Engineer: How does a minibinder cover a site that mixes exposed strand backbone, aromatic side chains and charges? The target is the Immunity MXAN-0049 protein domain-containing protein from Cystobacterineae.

Target sequence: MDEQGKELDPWQFKDGKSLELGCVPRFPLDAPGRPLDYCWAAFSIPVVHERVVQLFERLDVQEVQFLPVRVEGHDSPYFILNALRFIRCIDDARCRRVAYWTPEDEQPEKVGEYRVVSGLRIDPGKVGGAHIFRPWGWPVALIVSGDLKQAMEAEGITGTRFVEV

The 78-residue starting binder: FFGMNKRFVIISPDYIRVPINVTPAQLDELLAEINVFIESEGKEIDKDEFFEKYEDEIKEAAKKGELFEKVRELLERQ

Structure prediction before any mutation:
């Protein structure tokens, strides 16, 4: 929610578009616990401690935007990580199951995109050297390179889990 | 070696709770998010049956900012 109590659209952070929010969103703390460096807000909106931002800057990670937010109960700066790169990389044959939007679903803007992806696998030949991106047609997933994963682990970034694709 | 090109979906099993109003037009996006979370927990279930059975509880939990805790609870009922 923004400072005026208006709800943010949680889906705008999965469009691959650079954003200017015009405000500093505030996230309420609902559960006690240790501060995490990487966490999800709402529906998997990545919210990261400034340590993650500093790491990405040292590694010159491209095609990402960090949008300042405030997490109530925490003094440290946090940021929404908005990934800007989309890559058509899903390898349908290697996934356990895929289903697509069809014209019979009556949502014509979605036809050709994925409605379901289980056991996600990608074609590594399609991603080049990209360090962070979303797969075209399945933007709920956020994908990182092995190099970025290793750097985050070496820095001791908390709150992450990685699933190989 | 080919393993040098490995890629990973990054997720967080812990989260900052935020109340979210889910419109009917956003329901399919909600289900896609839950699908990613279920797979991150290593569960193999019929996701269509799961969502159909628990749709109301899932929507209500999302409004309270308790979505992932609710999904974990529902997975244990299976």
């Amino acid at each position: 929610m923004d400072e005026q109590g208006k709800e943010l659209d949680p889906w705008q952070f999965k469009d691959g578009k650079s954003l200017e929010l015009g405000c500093v969103p505030r996230f309420p703390l609902d559960a006690p616990g240790r501060p995490l460096d990487y966490c999800w807000a709402a529906f998997s909106i990545p919210v990261v401690h400034e340590r993650v931002v500093q790491l990405f800057e040292r590694l010159d990670v491209q095609e990402v935007q960090f949008l300042p937010v405030r997490v109530e109960g925490h003094d440290s700066p946090y940021f929404i990580l908005n990934a800007l790169r989309f890559i058509r990389c899903i390898d349908d044959a290697r996934c356990r199951r895929v289903a697509y939007w069809t014209p019979e679903d009556e949502q014509p803007e979605k036809v050709g995109e994925y409605r379901v992806v289980s056991g996600l696998r990608i074609d590594p030949g399609k991603v080049g050297g990209a360090h962070i991106f979303r797969p075209w047609g399945w933007p709920v997933a956020l994908i990182v390179s092995g190099d970025l994963k290793q750097a985050m682990e070496a820095e001791g970034i908390t709150g992450t889990r990685f699933v190989e694709v | 070696f080919f393993g040098m090109n490995k890629r990973f979906v990054i997720i967080s099993p812990d989260y900052i709770r935020v109340p979210i109003n889910v419109t009917p037009a956003q329901l399919d996006e909600l289900l896609a998010e839950i699908n990613v979370f279920i797979e991150s927990e290593g569960k193999e279930i019929d996701k269509d049956e799961f969502f159909e059975k628990y749709e109301d509880e899932i929507k209500e939990a999302a409004k309270k900012g308790e979505l992932f805790e609710k999904v974990r609870e529902l997975l244990e009922r299976q």

Analyst: It has to repay the water it displaces from polar groups while burying nonpolar surface. All structures and outcomes here are computed predictions, not laboratory measurements. Each design is built on and compared with the template, meaning the best so far.

Engineer: Binder I11, on the strand, touches target W40 and R161. What does I11S do?

Analyst: It is predicted to be neutral, so the template stays. Serine loses the packing against R161 but keeps their backbone hydrogen bond and the W40 contact, which may be enough.

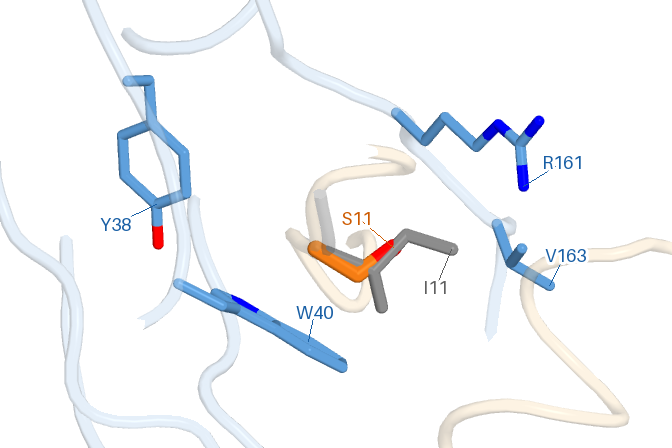
I11S, with the old side chain gray, the new one orange, and target Y38, W40, R161 and V163 blue. These views use one predicted model apiece and draw its polar contacts as dashes; the description keeps to bonds found in a majority of the models.

Engineer: And R17Y, replacing a loop arginine that lies against target D30?

Analyst: Also neutral in the prediction, and not kept. Tyrosine meets target M1 and F27 and forms a backbone bond with A42, but binder V18 and I20 lose packing, perhaps cancelling the benefit.

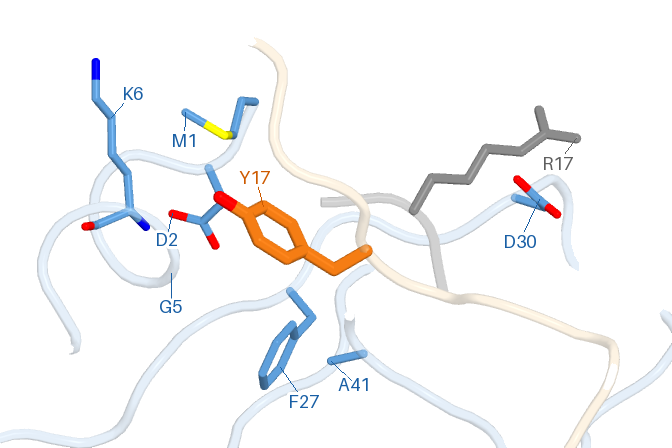
R17Y near target M1, F27 and D30.

Engineer: Strand residue F8 pairs with the backbone of target V144 and contacts G146, K149 and F162 through E164. What about F8I?

Analyst: A predicted loss, with no reliable placement of the binder. Isoleucine branches close to the backbone and may fit this spot poorly.

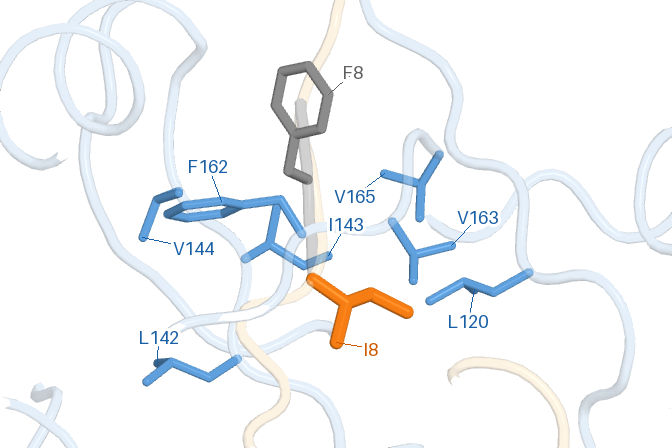
F8I with target V144, F162 and V163.

Engineer: F8L/I16L/E29M also changes a loop isoleucine touching target F27, C39, A41, V47 and V71, and a first-helix glutamate touching W11 and bridging to K110. How does it fare?

Analyst: The set is predicted to be neutral and is not adopted. Both leucines retain most of the packing, and methionine keeps target W11 without the salt bridge. Position 8 apparently can manage without a ring, at least in this company.

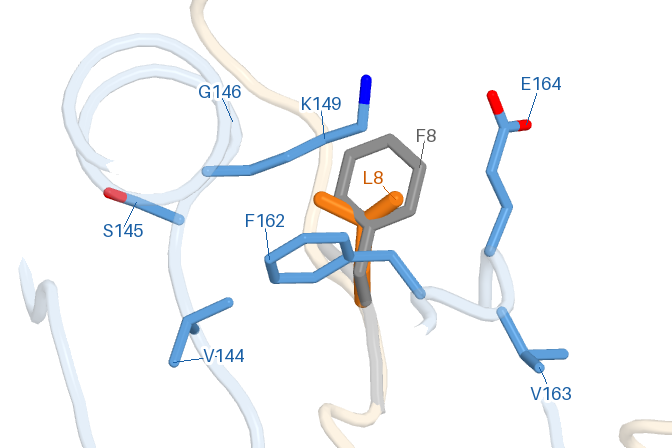
F8L beside target K149, F162 and E164.

Engineer: Binder I10 sits on the strand among target Y38, L142, V144, M152, T160 and F162. What follows from I10K?

Analyst: It is predicted to be deleterious, and the binding geometry becomes uncertain. Burying a charge in this largely hydrophobic pocket is the likely cost.

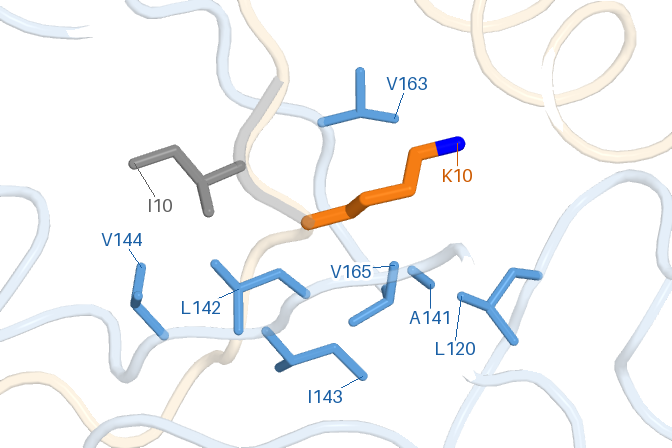
I10K with target L142, I143 and V144.

Engineer: What about I10W/S12L? Loop residue S12 touches target Y38, C39 and W40 and hydrogen-bonds to the G159 backbone.

Analyst: The pair gives a predicted loss and no dependable structure. Tryptophan may crowd the pocket, and leucine cannot make serine's side-chain bond, but their effects are not separated.

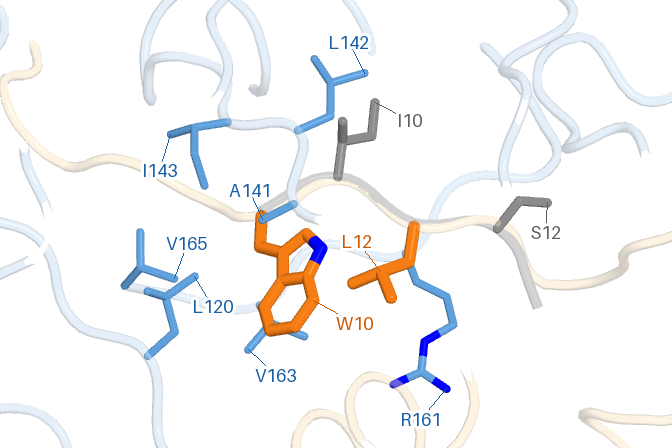
I10W/S12L with target L142, R161 and V163.

Engineer: On the first helix, E39 forms a salt bridge with target R96, touches S118 and bonds to the G119 backbone. And with E39K?

Analyst: That replacement is predicted to be deleterious, leaving the binder's position unclear. Lysine probably turns attraction to R96 into repulsion.

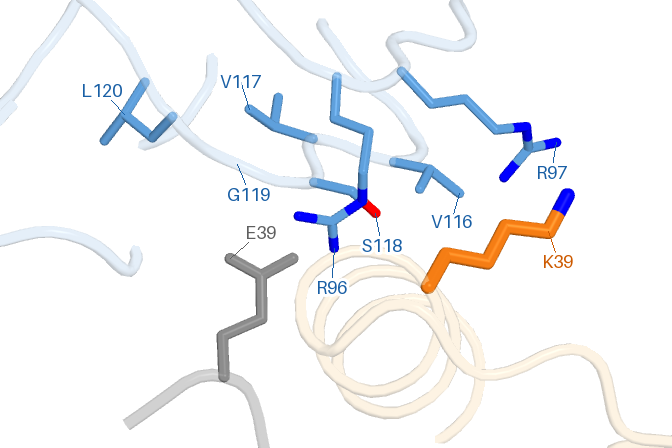
E39K laid onto the template's pose, near target R96, S118 and G119.

Engineer: V9P/I10K combines the pocket lysine with replacing a strand valine that pairs with target V163 and touches V165. What happens?

Analyst: A large predicted loss, without a trustworthy pose. It fares worse than I10K alone, plausibly because proline lacks the amide hydrogen used in strand pairing.

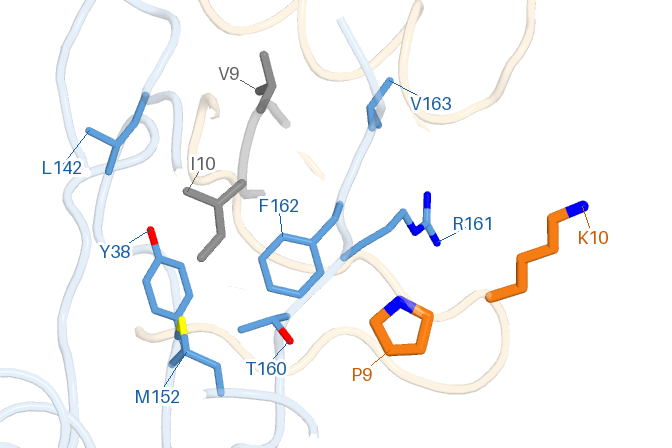
V9P/I10K laid onto the template's pose, near target Y38, L142 and V163.

Engineer: Consider R7E/I10F/L67F. Strand residue R7 contacts target I122, V127, F133, I143 and S145 and bonds to the G128 and V165 backbones; L67, on the third helix, touches target F43.

Analyst: The prediction is a loss, with new contacts too uncertain to describe. Glutamate lacks arginine's reach and hydrogen-bond donors, and either phenylalanine might crowd its neighbours. The starting design remains the template.

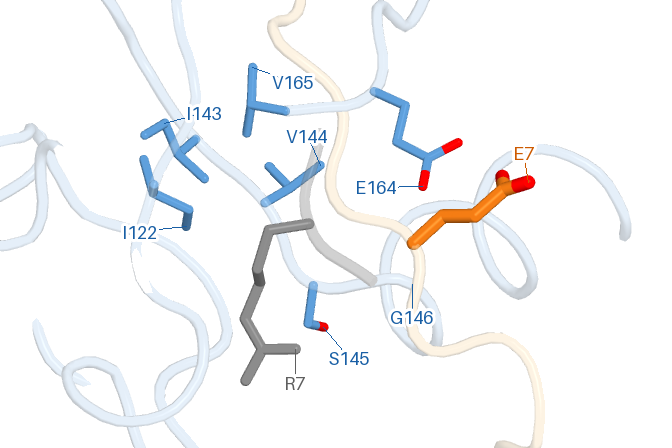
R7E laid onto the template's pose, near target I122, I143 and S145.

Engineer: First-helix E33 touches target W11, F43 and V140, bridges to K14 and bonds to S44. What does E33W do?

Analyst: It brings a predicted gain and becomes the template. Tryptophan lies against target W40, F43 and S44 and bonds to the F43 backbone. Aromatic burial seems to outweigh the lost salt bridge.

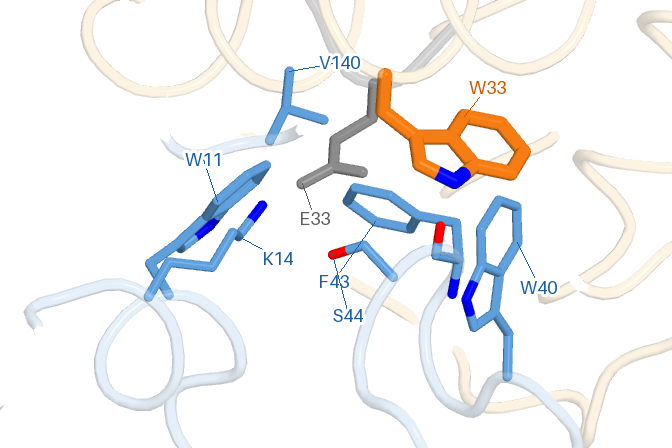
E33W among target K14, W40, F43 and S44.

Engineer: And F8W/Y15E, changing the strand ring beside target K149 and F162 and a loop tyrosine on target W40?

Analyst: This is predicted to be beneficial, and both replacements carry forward. Binder W8 keeps the backbone bond and most of the packing, while E15 only grazes W40. The larger ring may cover more surface, but neither replacement can take sole credit.

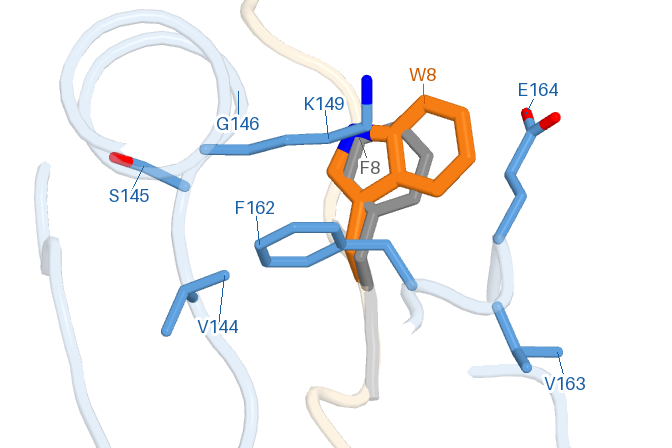
F8W beside target V144, K149 and F162.

Engineer: First-helix N35 bonds to the backbone of target V117 and touches W138. How about N35Y?

Analyst: A loss is predicted, so asparagine stays. Tyrosine instead contacts target V116 and S118 and hydrogen-bonds to the latter. The compact amide may suit the exposed backbone better.

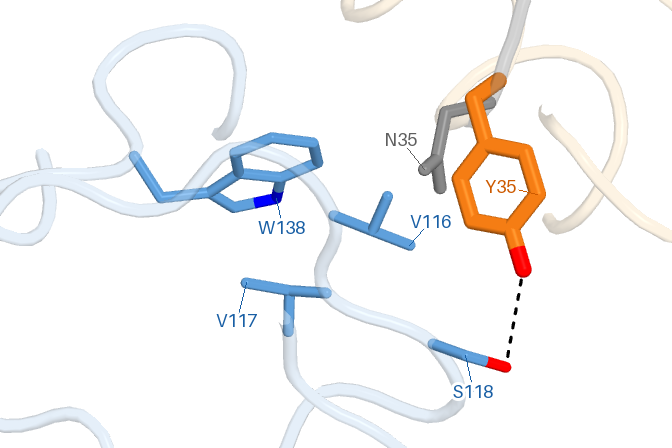
N35Y near target V116, V117, S118 and W138.

Engineer: What of F1G/I11T/W33E? Terminal F1 has no steady partner, I11 meets target W40 and R161, and W33 rests on target W40 and F43.

Analyst: Together they give a predicted gain and form the new template. Glycine brushes target Q150, and threonine keeps W40 and the R161 backbone bond. Glutamate recovers its earlier partners and adds hydrogen bonds to target W11 and the S44 backbone. That network may help, but tryptophan is favored when position 33 changes alone, so the gain may depend on the other replacements.

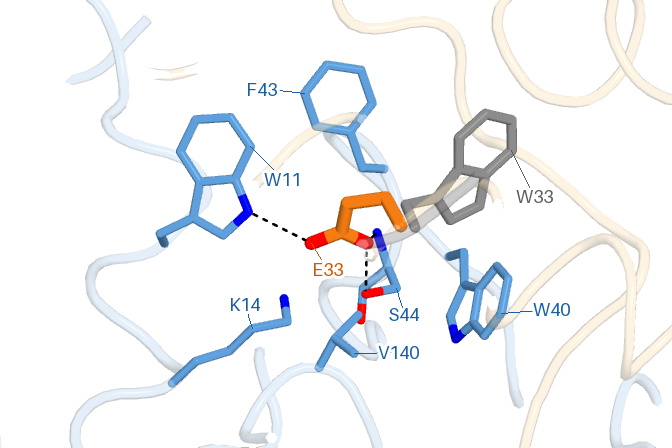
W33E among target W11, K14, F43 and S44.

Engineer: W8F/T11D changes the strand residues against target F162 and W40, respectively. What is the result?

Analyst: It is predicted to be strongly deleterious. Phenylalanine packs as it does in the starting design, and aspartate even gains a salt bridge with target R161, so these contacts do not explain it. Partly burying a carboxylate that is also a poor strand former is one possible cost.

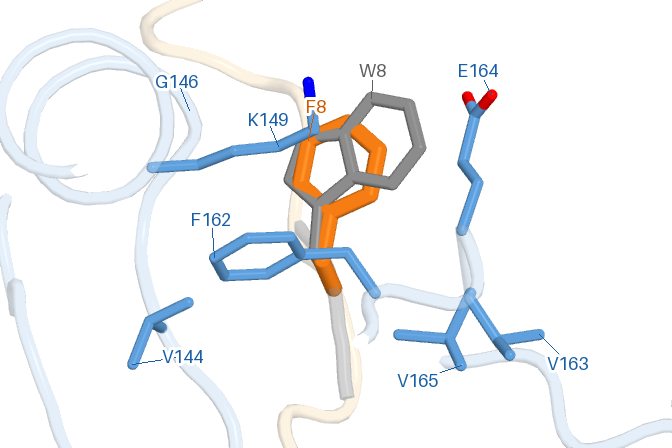
W8F beside target G146, K149 and F162.

Engineer: Binder K6, in the loop before the strand, makes a backbone bond with target G146 and touches E164. And K6I?

Analyst: A large predicted loss, although isoleucine keeps both contacts. Some are lost elsewhere, including binder E33's hydrogen bond to target W11. The cause is unclear, though positive charge near E164 may matter.

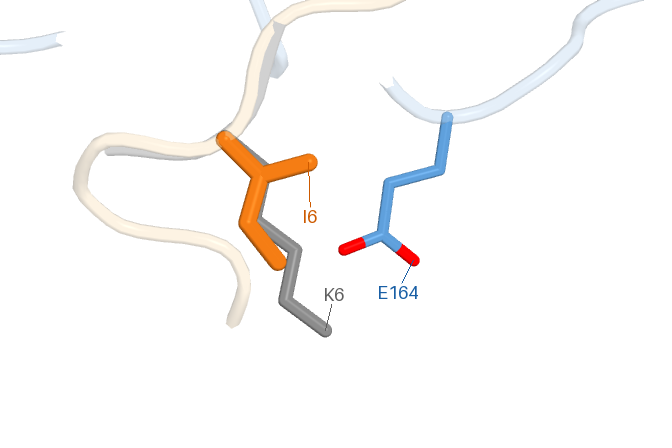
K6I beside target E164.

Engineer: Loop residue N21 bonds through its backbone to target E7. What does N21S change?

Analyst: It is predicted to be neutral and is not retained. Serine adds another hydrogen bond to E7, which may do little better than the water it replaces.

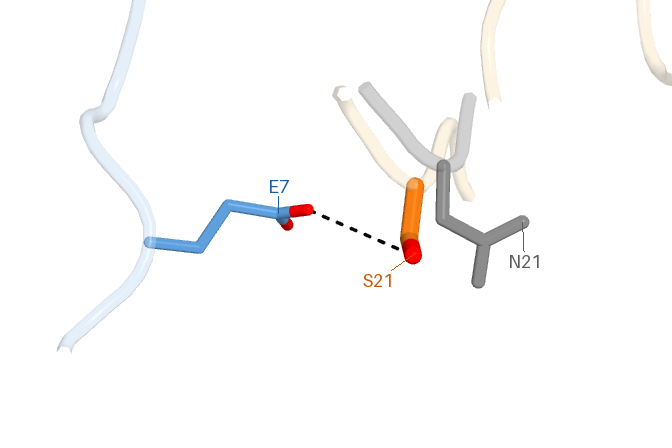
N21S beside target E7.

Engineer: How does T11V/I16E/R17K fare? Binder T11 touches target W40, I16 nestles against target F27, C39, A41 and V47, and R17 meets target D30.

Analyst: The predicted loss is large. Valine adds packing with target R161 and lysine keeps D30, but glutamate gives up the hydrophobic patch and its backbone bond with W40, which it now scarcely reaches. I16E is the likeliest cause, though it is not isolated.

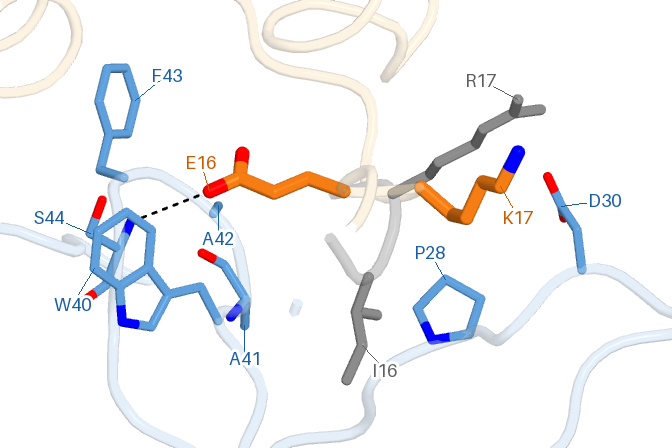
I16E/R17K near target D30, W40 and A41.

Engineer: Which design is best overall?

Analyst: The one carrying F1G/F8W/I11T/Y15E, a large predicted gain over the start with a confidently modelled interface: GFGMNKRWVITSPDEIRVPINVTPAQLDELLAEINVFIESEGKEIDKDEFFEKYEDEIKEAAKKGELFEKVRELLERQ

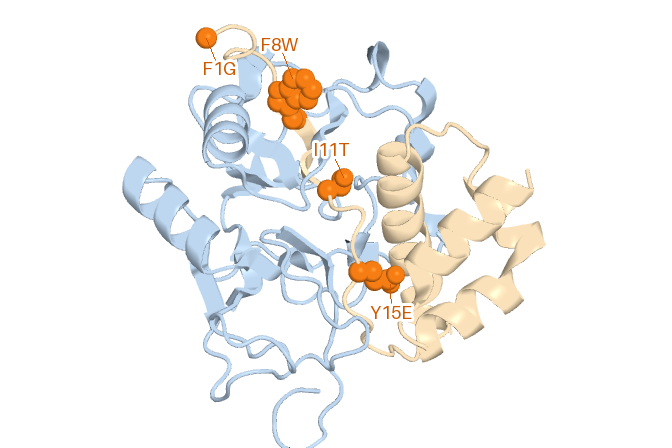
The final complex, with the target pale blue, the binder pale orange, and side chains that differ from the start as orange spheres.

Engineer: What does this target want from a binder?

Analyst: The predictions favor a strand at binder positions 7 to 11 that pairs with the target backbone around V144 and V163. Position 8 suits an aromatic ring and tolerates leucine in one combination, position 10 suits isoleucine, and position 11 accepts uncharged isoleucine, serine or threonine. Beyond the strand, they favor lysine at 6, an aliphatic side chain at 16, asparagine at 35 and glutamate at 39, facing target R96. Position 33 can use either aromatic packing or a polar network, while 17 and 21 show some latitude.

They disfavor isoleucine at 6 or 8, lysine at 10 or 39, and tyrosine at 35. On the evidence of combined replacements, proline at 9, large rings at 10 and acidic residues at 7, 11 or 16 also look best avoided.